# Editing a minibinder against a lysine decarboxylase-like protein

The target is a lysine decarboxylase-like protein from leotiomyceta, or possibly one domain of it.

Target sequence: MTCSQTITPQVTGDGHGSRPLAICVFCGASDSIRPALPRAVQDLAKGIAAKHWSLVYGGGTRGLMGLLASAVVWSCGAKSVHGIIPRAMIETEGGVVQVPNEDRFGRTTIVSTMHERKLRMMQEADAFVALPGGFGTMEELFEMTTWNQLGIHHKPIVVFNIEGFFDEMLAWVKKSVEYGLIPADQASIIVVADTADRVLEAVENYRNAQGRYLLDWSISN

Starting binder: GEARKKALFEYLPEKLREKLEELKALLAGNIPGSYEIEYMIDTLADDVKAGILNSEKMHKLVDAVLEKAKDHPEISKAARNLKAVVDAQ

Predicted complex (target, then binder):
């Protein structure tokens, strides 16, 4: 199922009023030997396409990250994908920057720092989804979680818990609540789902956690 | 008008032909990864099966994709499924 397919016009005048969402996905740049991971990426790409949503991502072309980006482009076209990558992380050949092929990976924005990358991803995205990955994935997930906790943003945060990959992290959250290090009413900032459809449903149905630190981050003040 | 012409062109066999030619080109070069190509083939098969893409007169081009995929087990499996779907039309 792709968003570029011919669609019978809806007979209702209000059914198409939902705004397409931009989903920021954090995931690994390495290939995995576990077939469940590429399959989950494919399911997520199909779900994004079925909803006519768009992808914001880290701009890489390798591993699950590249697989997801190219799948969404194949299904929805290059305009549906936006990669944001620091200059230091872009591949070079003979000193020449190798910008990813737009026809395969969508448009690419090059930024100067990791902080700028994450800020732009946060500003553009309507929601954040983490797939299995390494330290970078976890760092990105927890920064967006902390930003939600502090009231910097109020956007959904969902983990796609393929084969229980995030179980140990979730146990750490539970222990942190038990120790009084995370307030219990903030434990729901990260929502867990185990299928692509449930991930996207969780994005749509997301409720912000009670008791978050709703600080005023207005720059114009 | 022009929108009507584009809609008709989208269903013509040329749309599937364009996608299959793109797949052939990818298979002739450095293959980026079997899962990416599998996804591309599987979505075409789904669209043909659903009647979204017209597969008329595409048997030879599908066979060419199969030949290019023969040394890649998972891609070959996806290509055989696409062939079965096209042959059933």
């Amino acid at each position: 199922m792709t968003c570029s397919q011919t669609i019978t016009p809806q007979v209702t005048g209000d059914g198409h009023g939902s705004r397409p969402l931009a989903i920021c996905v954090f995931c690994g740049a390495s290939d995995s030997i576990r077939p469940a991971l590429p399959r989950a990426v494919q399911d997520l790409a199909k779900g994004i396409a079925a909803k006519h949503w768009s992808l914001v991502y880290g701009g890489g072309t390798r591993g699950l990250m590249g697989l997801l980006a190219s799948a969404v482009v194949w299904s929805c076209g290059a305009k549906s994908v936006h990669g944001i990558i620091p200059r230091a992380m872009i591949e070079t050949e003979g000193g020449v920057v190798q910008v990813p092929n737009e026809d395969r990976f969508g448009r690419t924005t090059i930024v100067s720092t990791m902080h700028e990358r994450k800020l732009r991803m946060m500003q553009e995205a309507d929601a954040f989804v983490a797939l299995p990955g390494g330290f970078g994935t976890m760092e990105e997930l927890f920064e967006m979680t902390t930003w939600n906790q502090l009231g910097i943003h109020h956007k959904p945060i969902v983990v796609f818990n393929i084969e229980g990959f995030f179980d140990e992290m979730l146990a750490w959250v539970k222990k942190s609540v038990e120790y009084g290090l995370i307030p219990a009413d903030q434990a729901s900032i990260i929502v867990v789902a185990d299928t692509a459809d449930r991930v996207l449903e969780a994005v749509e149905n997301y409720r912000n956690a009670q008791g978050r630190y709703l600080l005023d981050w207005s720059i114009s003040n | 008008g022009e929108a009507r012409k584009k809609a008709l062109f989208e269903y013509l066999p040329e749309k599937l032909r364009e996608k299959l030619e793109e797949l052939k080109a990818l298979l002739a070069g450095n293959i980026p990864g079997s899962y990416e190509i599998e996804y591309m083939i599987d979505t075409l098969a789904d669209d043909v099966k659903a009647g979204i893409l017209n597969s008329e007169k595409m048997h030879k081009l599908v066979d060419a994709v199969l030949e290019k995929a023969k040394d890649h087990p998972e891609i070959s499996k996806a290509a055989r499924n696409l062939k079965a779907v096209v042959d059933a039309q």

The structures and binding effects here are all model predictions, and experiments might show something different.

Mutant 1 is E36I+Y39W+I52T. In the starting binder, E36 hydrogen-bonds to target S70 and forms a salt bridge with target R104. Binder Y39 lies against target Q42, K46, A71 and W74 and hydrogen-bonds to S75, while binder I52 touches target Q5. The edits are predicted to destabilize the complex, so the start remains the incumbent. No reliable pose emerges, but isoleucine cannot make glutamate's polar bonds, and tryptophan may fit poorly in the tyrosine's place.

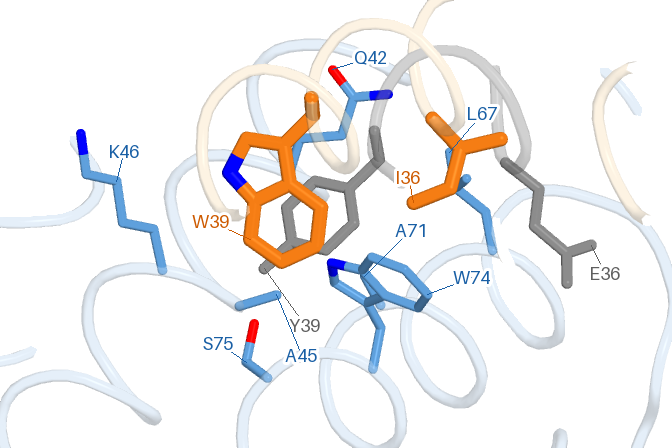
Binder edits Y39W and E36I, with old side chains in gray and new ones in orange, beside target Q42, K46, L67, W74 and S75 in blue. Here and below, any dashes link polar atoms that lie close in one sampled model; the text counts only contacts that most of the models share.

Mutant 2 combines Y35S+M40L+D47N. Binder Y35 rests on target P38 and L67, with a backbone hydrogen bond to Q42. Binder M40 meets target W74 through packing and a backbone hydrogen bond, and binder D47 grazes target T2 and Q5. This set is predicted to destabilize the complex strongly. Its placement is uncertain, though shrinking an aromatic ring to serine probably uncovers a hydrophobic patch.

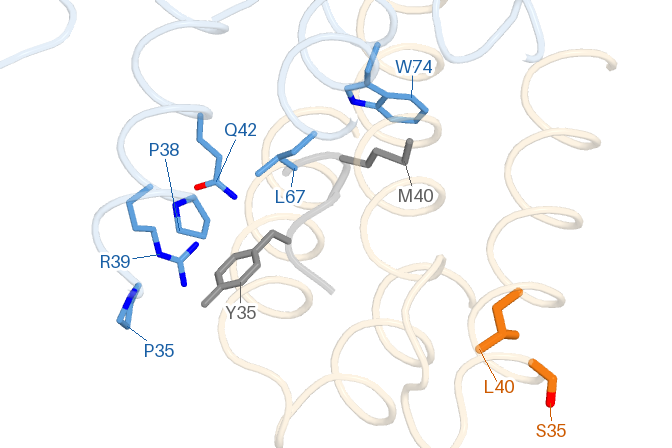
Y35S and M40L, overlaid on the earlier pose, with target P38, Q42, L67 and W74.

Mutant 3, K19R+Y39L+M40L, changes three binder residues that all touch target W74. A large destabilization is predicted, and the new contacts cannot be assigned. Leucine lacks both the ring of binder Y39 and the hydroxyl that reaches target S75, a plausible cost, although the other edits may contribute.

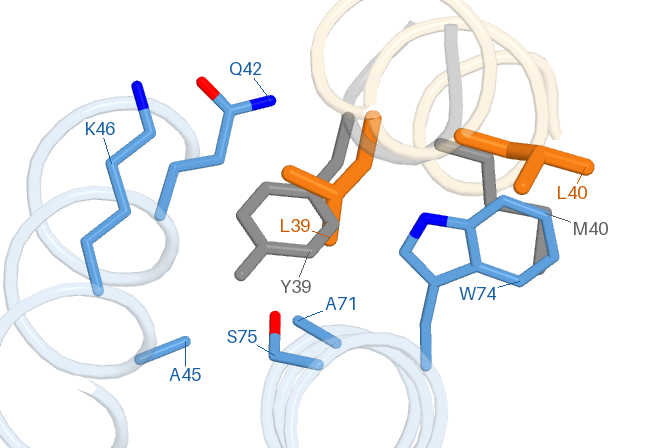
Y39L and M40L, overlaid on the earlier pose, with target Q42, K46, A71, W74 and S75.

Mutant 4 is L26V+E38R. Binder L26 only brushes target R104, and binder E38 has no lasting contact with the target. The pair is predicted to destabilize the complex greatly, leaving no dependable pose. The old contacts do not explain this, but the charge reversal may be unwelcome at a site containing target R39, K46 and R104.

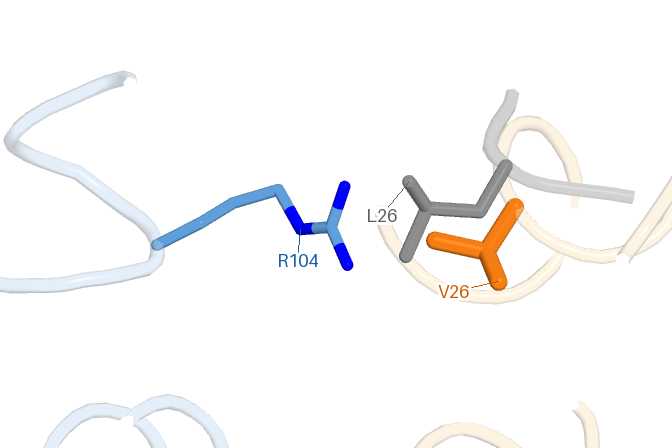
L26V, overlaid on the earlier pose, near target R104.

Mutant 5 makes L23F+M40L, at two binder positions that lean on target W74. Together they are predicted to destabilize the complex severely. There is no trustworthy structure to inspect, but both edits stay hydrophobic, suggesting that shape matters around this tryptophan. M40L recurs in three large losses, though never alone.

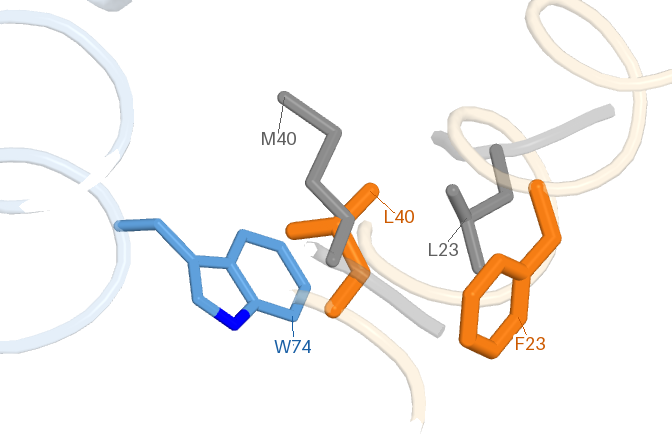
M40L and L23F beside target W74.

Mutant 6 is P32I+A84E. Binder P32 sits against target R104, while binder A84, in helix 4, has no steady partner on the target. These edits are predicted to stabilize the complex strongly, and the mutant becomes the incumbent. Binder I32 still touches target R104, but the pose shifts and binder E38 gains a hydrogen bond to target Q42. Replacing a rigid proline near the start of helix 2 may let that helix settle better, though a role for A84E cannot be excluded.

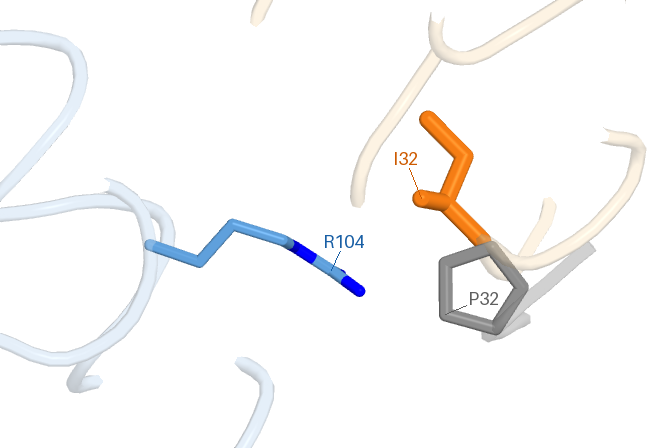
P32I beside target R104.

Mutant 7 adds Y11H+E38R+Y39E. Binder Y11 makes no regular target contact. Binder E38 now pairs with target R39 as well as Q42, and binder Y39 nestles among target Q42, A45, K46, A71 and W74, bonding to S75. The prediction is a much less stable complex, with no clear pose. Arginine would probably repel target R39, and glutamate would put a charge where an aromatic ring had packed.

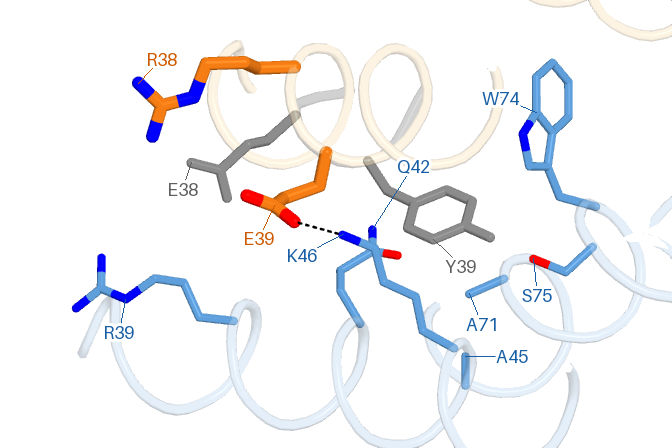
Y39E and E38R with target R39, Q42, K46, W74 and S75.

Mutant 8, I31V+E74D, shortens two binder side chains. I31 lightly touches target R104, and binder E74, in helix 4, has no persistent target contact. The pair is predicted to stabilize the complex and is carried forward. Binder V31 makes a backbone hydrogen bond to target R104, which now packs against binder L26 instead of I32. The smaller valine may give the arginine room to reach the backbone, but its effect is not separated from that of E74D.

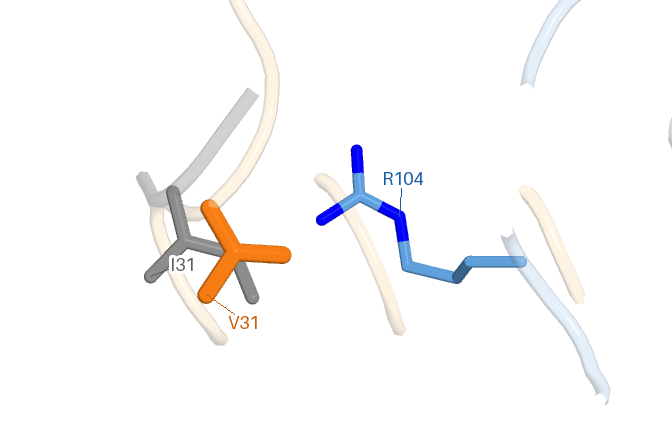
I31V beside target R104.

Mutant 9 is E22L+D47M+L53I. Binder E22 lies against target W74, binder D47 skims target T2, and the binder's loop residue L53 has no steady target contact. This combination is predicted to destabilize the complex sharply. No pose is credible enough to show why, although swapping two acids for hydrophobic residues may weaken attraction to the site's basic side chains.

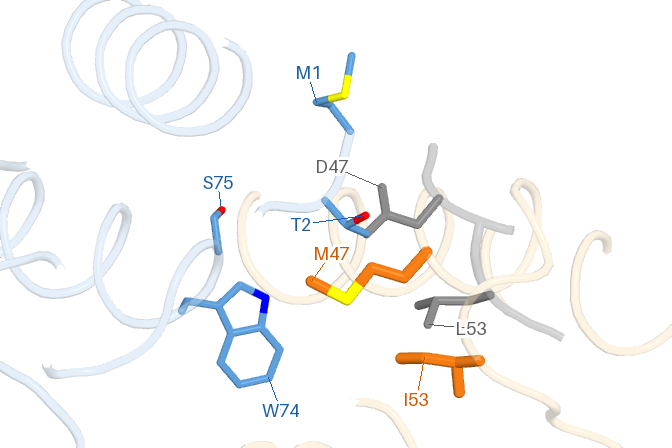
D47M and L53I with target M1, T2, W74 and S75.

Mutant 10 brings E36K+L44K+I52V. Binder E36 touches target L67, hydrogen-bonds to S70 and pairs with R104. Binder L44 rests on target W74, and binder I52 no longer has a consistent contact. Strong destabilization is predicted, and the binder cannot be placed with confidence. One lysine probably turns attraction to target R104 into repulsion, while the other brings charge into hydrophobic packing.

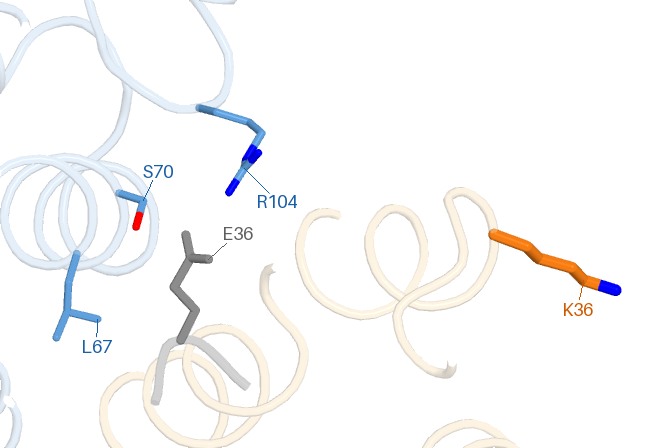
E36K, overlaid on the earlier pose, with target L67, S70 and R104.

Mutant 11, P13I+K24R+V86L, edits binder helices 1 and 4 at positions with no sustained target contact. It is predicted to stabilize the complex and takes over as the incumbent. In a shifted pose, binder I32 reaches target G63, and binder K57 lies on target W74 and hydrogen-bonds to its backbone, while binder K19 and E22 leave that tryptophan. Binder R24 ends up near target R39, a pairing of like charges that should be unfavorable. Any benefit therefore seems indirect, through the repositioning, and cannot be assigned to one edit.

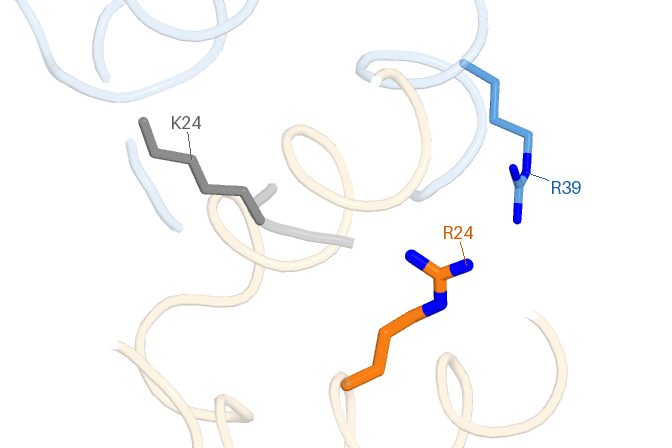
K24R near target R39, with the old binder overlaid on the new pose.

Mutant 12 is R24E+E38M. Binder R24 is close to target R39, and binder E38 has a salt bridge to that arginine and a hydrogen bond to target Q42. The edits are predicted to destabilize the complex substantially. Binder E24 finds no steady partner, and M38 merely grazes target Q42. The pose moves, taking binder K57 and K60 off target W74 and bringing binder L12 onto it. Losing the glutamate's bonds probably outweighs any relief from repulsion.

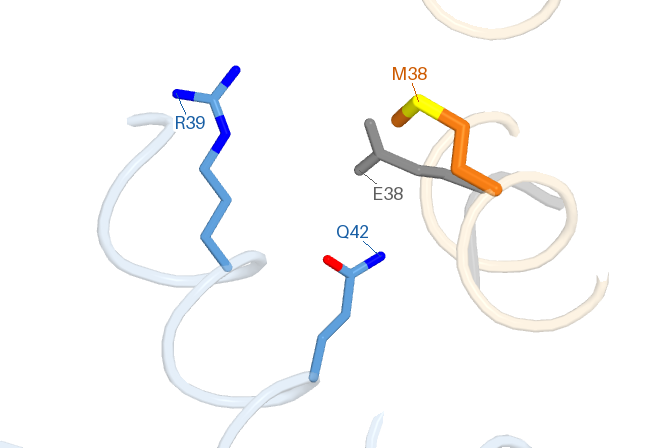
E38M with target R39 and Q42.

Mutant 13, E38A+Y39I, changes neighbors in binder helix 2. E38 bonds to target R39 and Q42, while binder Y39 fills the space between target Q42, A45, K46, A71, W74 and S75. The complex is predicted to be far less stable, and no convincing pose is found. Alanine cannot form a salt bridge and isoleucine lacks tyrosine's reach and hydroxyl, so two adjacent anchors are probably lost together.

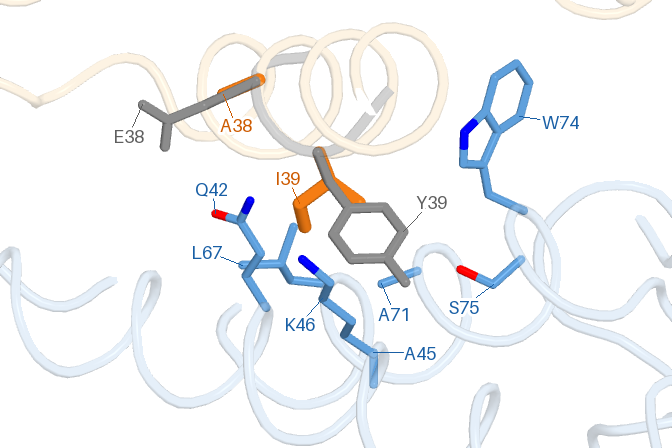
Y39I and E38A with target Q42, A45, K46, A71, W74 and S75.

Mutant 14 is I32W+K57T+K60V. Binder I32 touches target loop residues D31, I33 and G63. Binder K57 and K60, in helix 3, lie against target W74, with K57 also bonding to its backbone. This mutant is predicted to destabilize the complex. Binder W32 spreads over target D31, P38, G63, L64 and L67. Binder T57 and V60 still touch target W74, but the hydrogen bond is gone. That loss, or a poor fit of the bulky new ring, may outweigh the broader packing.

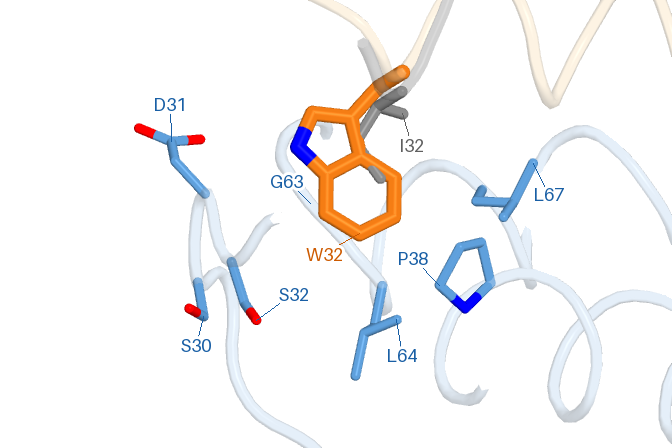
I32W with target D31, P38, G63, L64 and L67.

Mutant 15 pairs E38Q+L61F. Binder E38 engages target R39 and Q42, and binder L61 just reaches target W74. A large destabilization of the complex is predicted. Binder Q38 holds no steady contact, and F61 remains marginal. Packing is also lost between binder I32 and target G63, and between binder Y35 and target R39. Because glutamine is about the size of glutamate, the missing charge is the likely cause, though L61F may share responsibility.

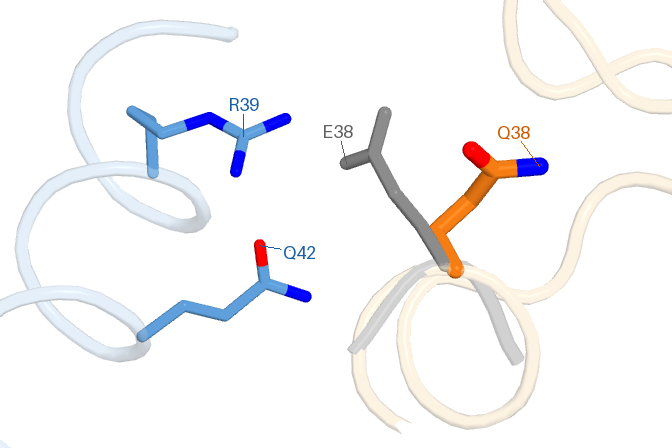
E38Q with target R39 and Q42.

The best design overall is mutant 11, which carries P13I+K24R+I31V+P32I+E74D+A84E+V86L. It has a confidently modelled interface and is predicted to form a far more stable complex than the start.

Final binder: GEARKKALFEYLIEKLREKLEELRALLAGNVIGSYEIEYMIDTLADDVKAGILNSEKMHKLVDAVLEKAKDHPDISKAARNLKEVLDAQ

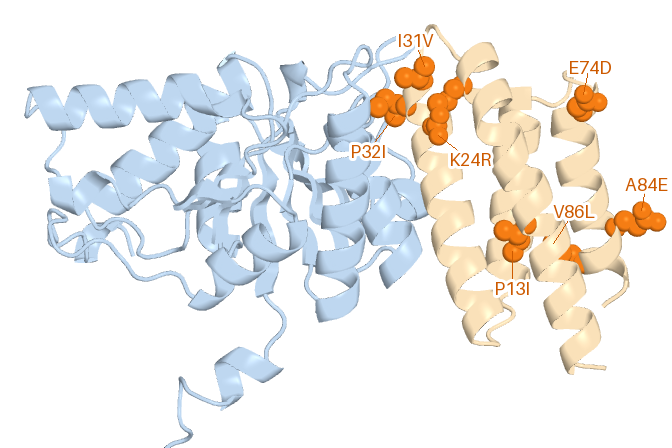
The whole final complex, with the target in pale blue, the binder in pale orange and side chains that differ from the start as orange spheres.

The predictions favor an interface carried by binder helix 2, with two tyrosines and two glutamates. Binder Y35 covers target P38, R39 and L67, and binder Y39 fits between target helices with its hydroxyl at S75. Binder E36 and E38 offer negative charges to target R104 and R39, respectively. Target W74 is best surrounded by the binder's hydrophobic M40 and L44, a hydrogen bond from T43, and the long side chains of K57 and K60. Near the target's loops, the favored design has medium-sized hydrophobic residues at binder positions 31 and 32.

The predictions argue against neutralizing or reversing either glutamate, replacing either tyrosine, or reshaping the hydrophobic packing around target W74, and they give no support to extra bulk at binder position 32. Every mutant combines edits, so these preferences are inferences, best supported for an acid at binder position 38 and a tyrosine at 39. All the predicted gains keep those anchors and change residues at the edge of the interface or beyond it.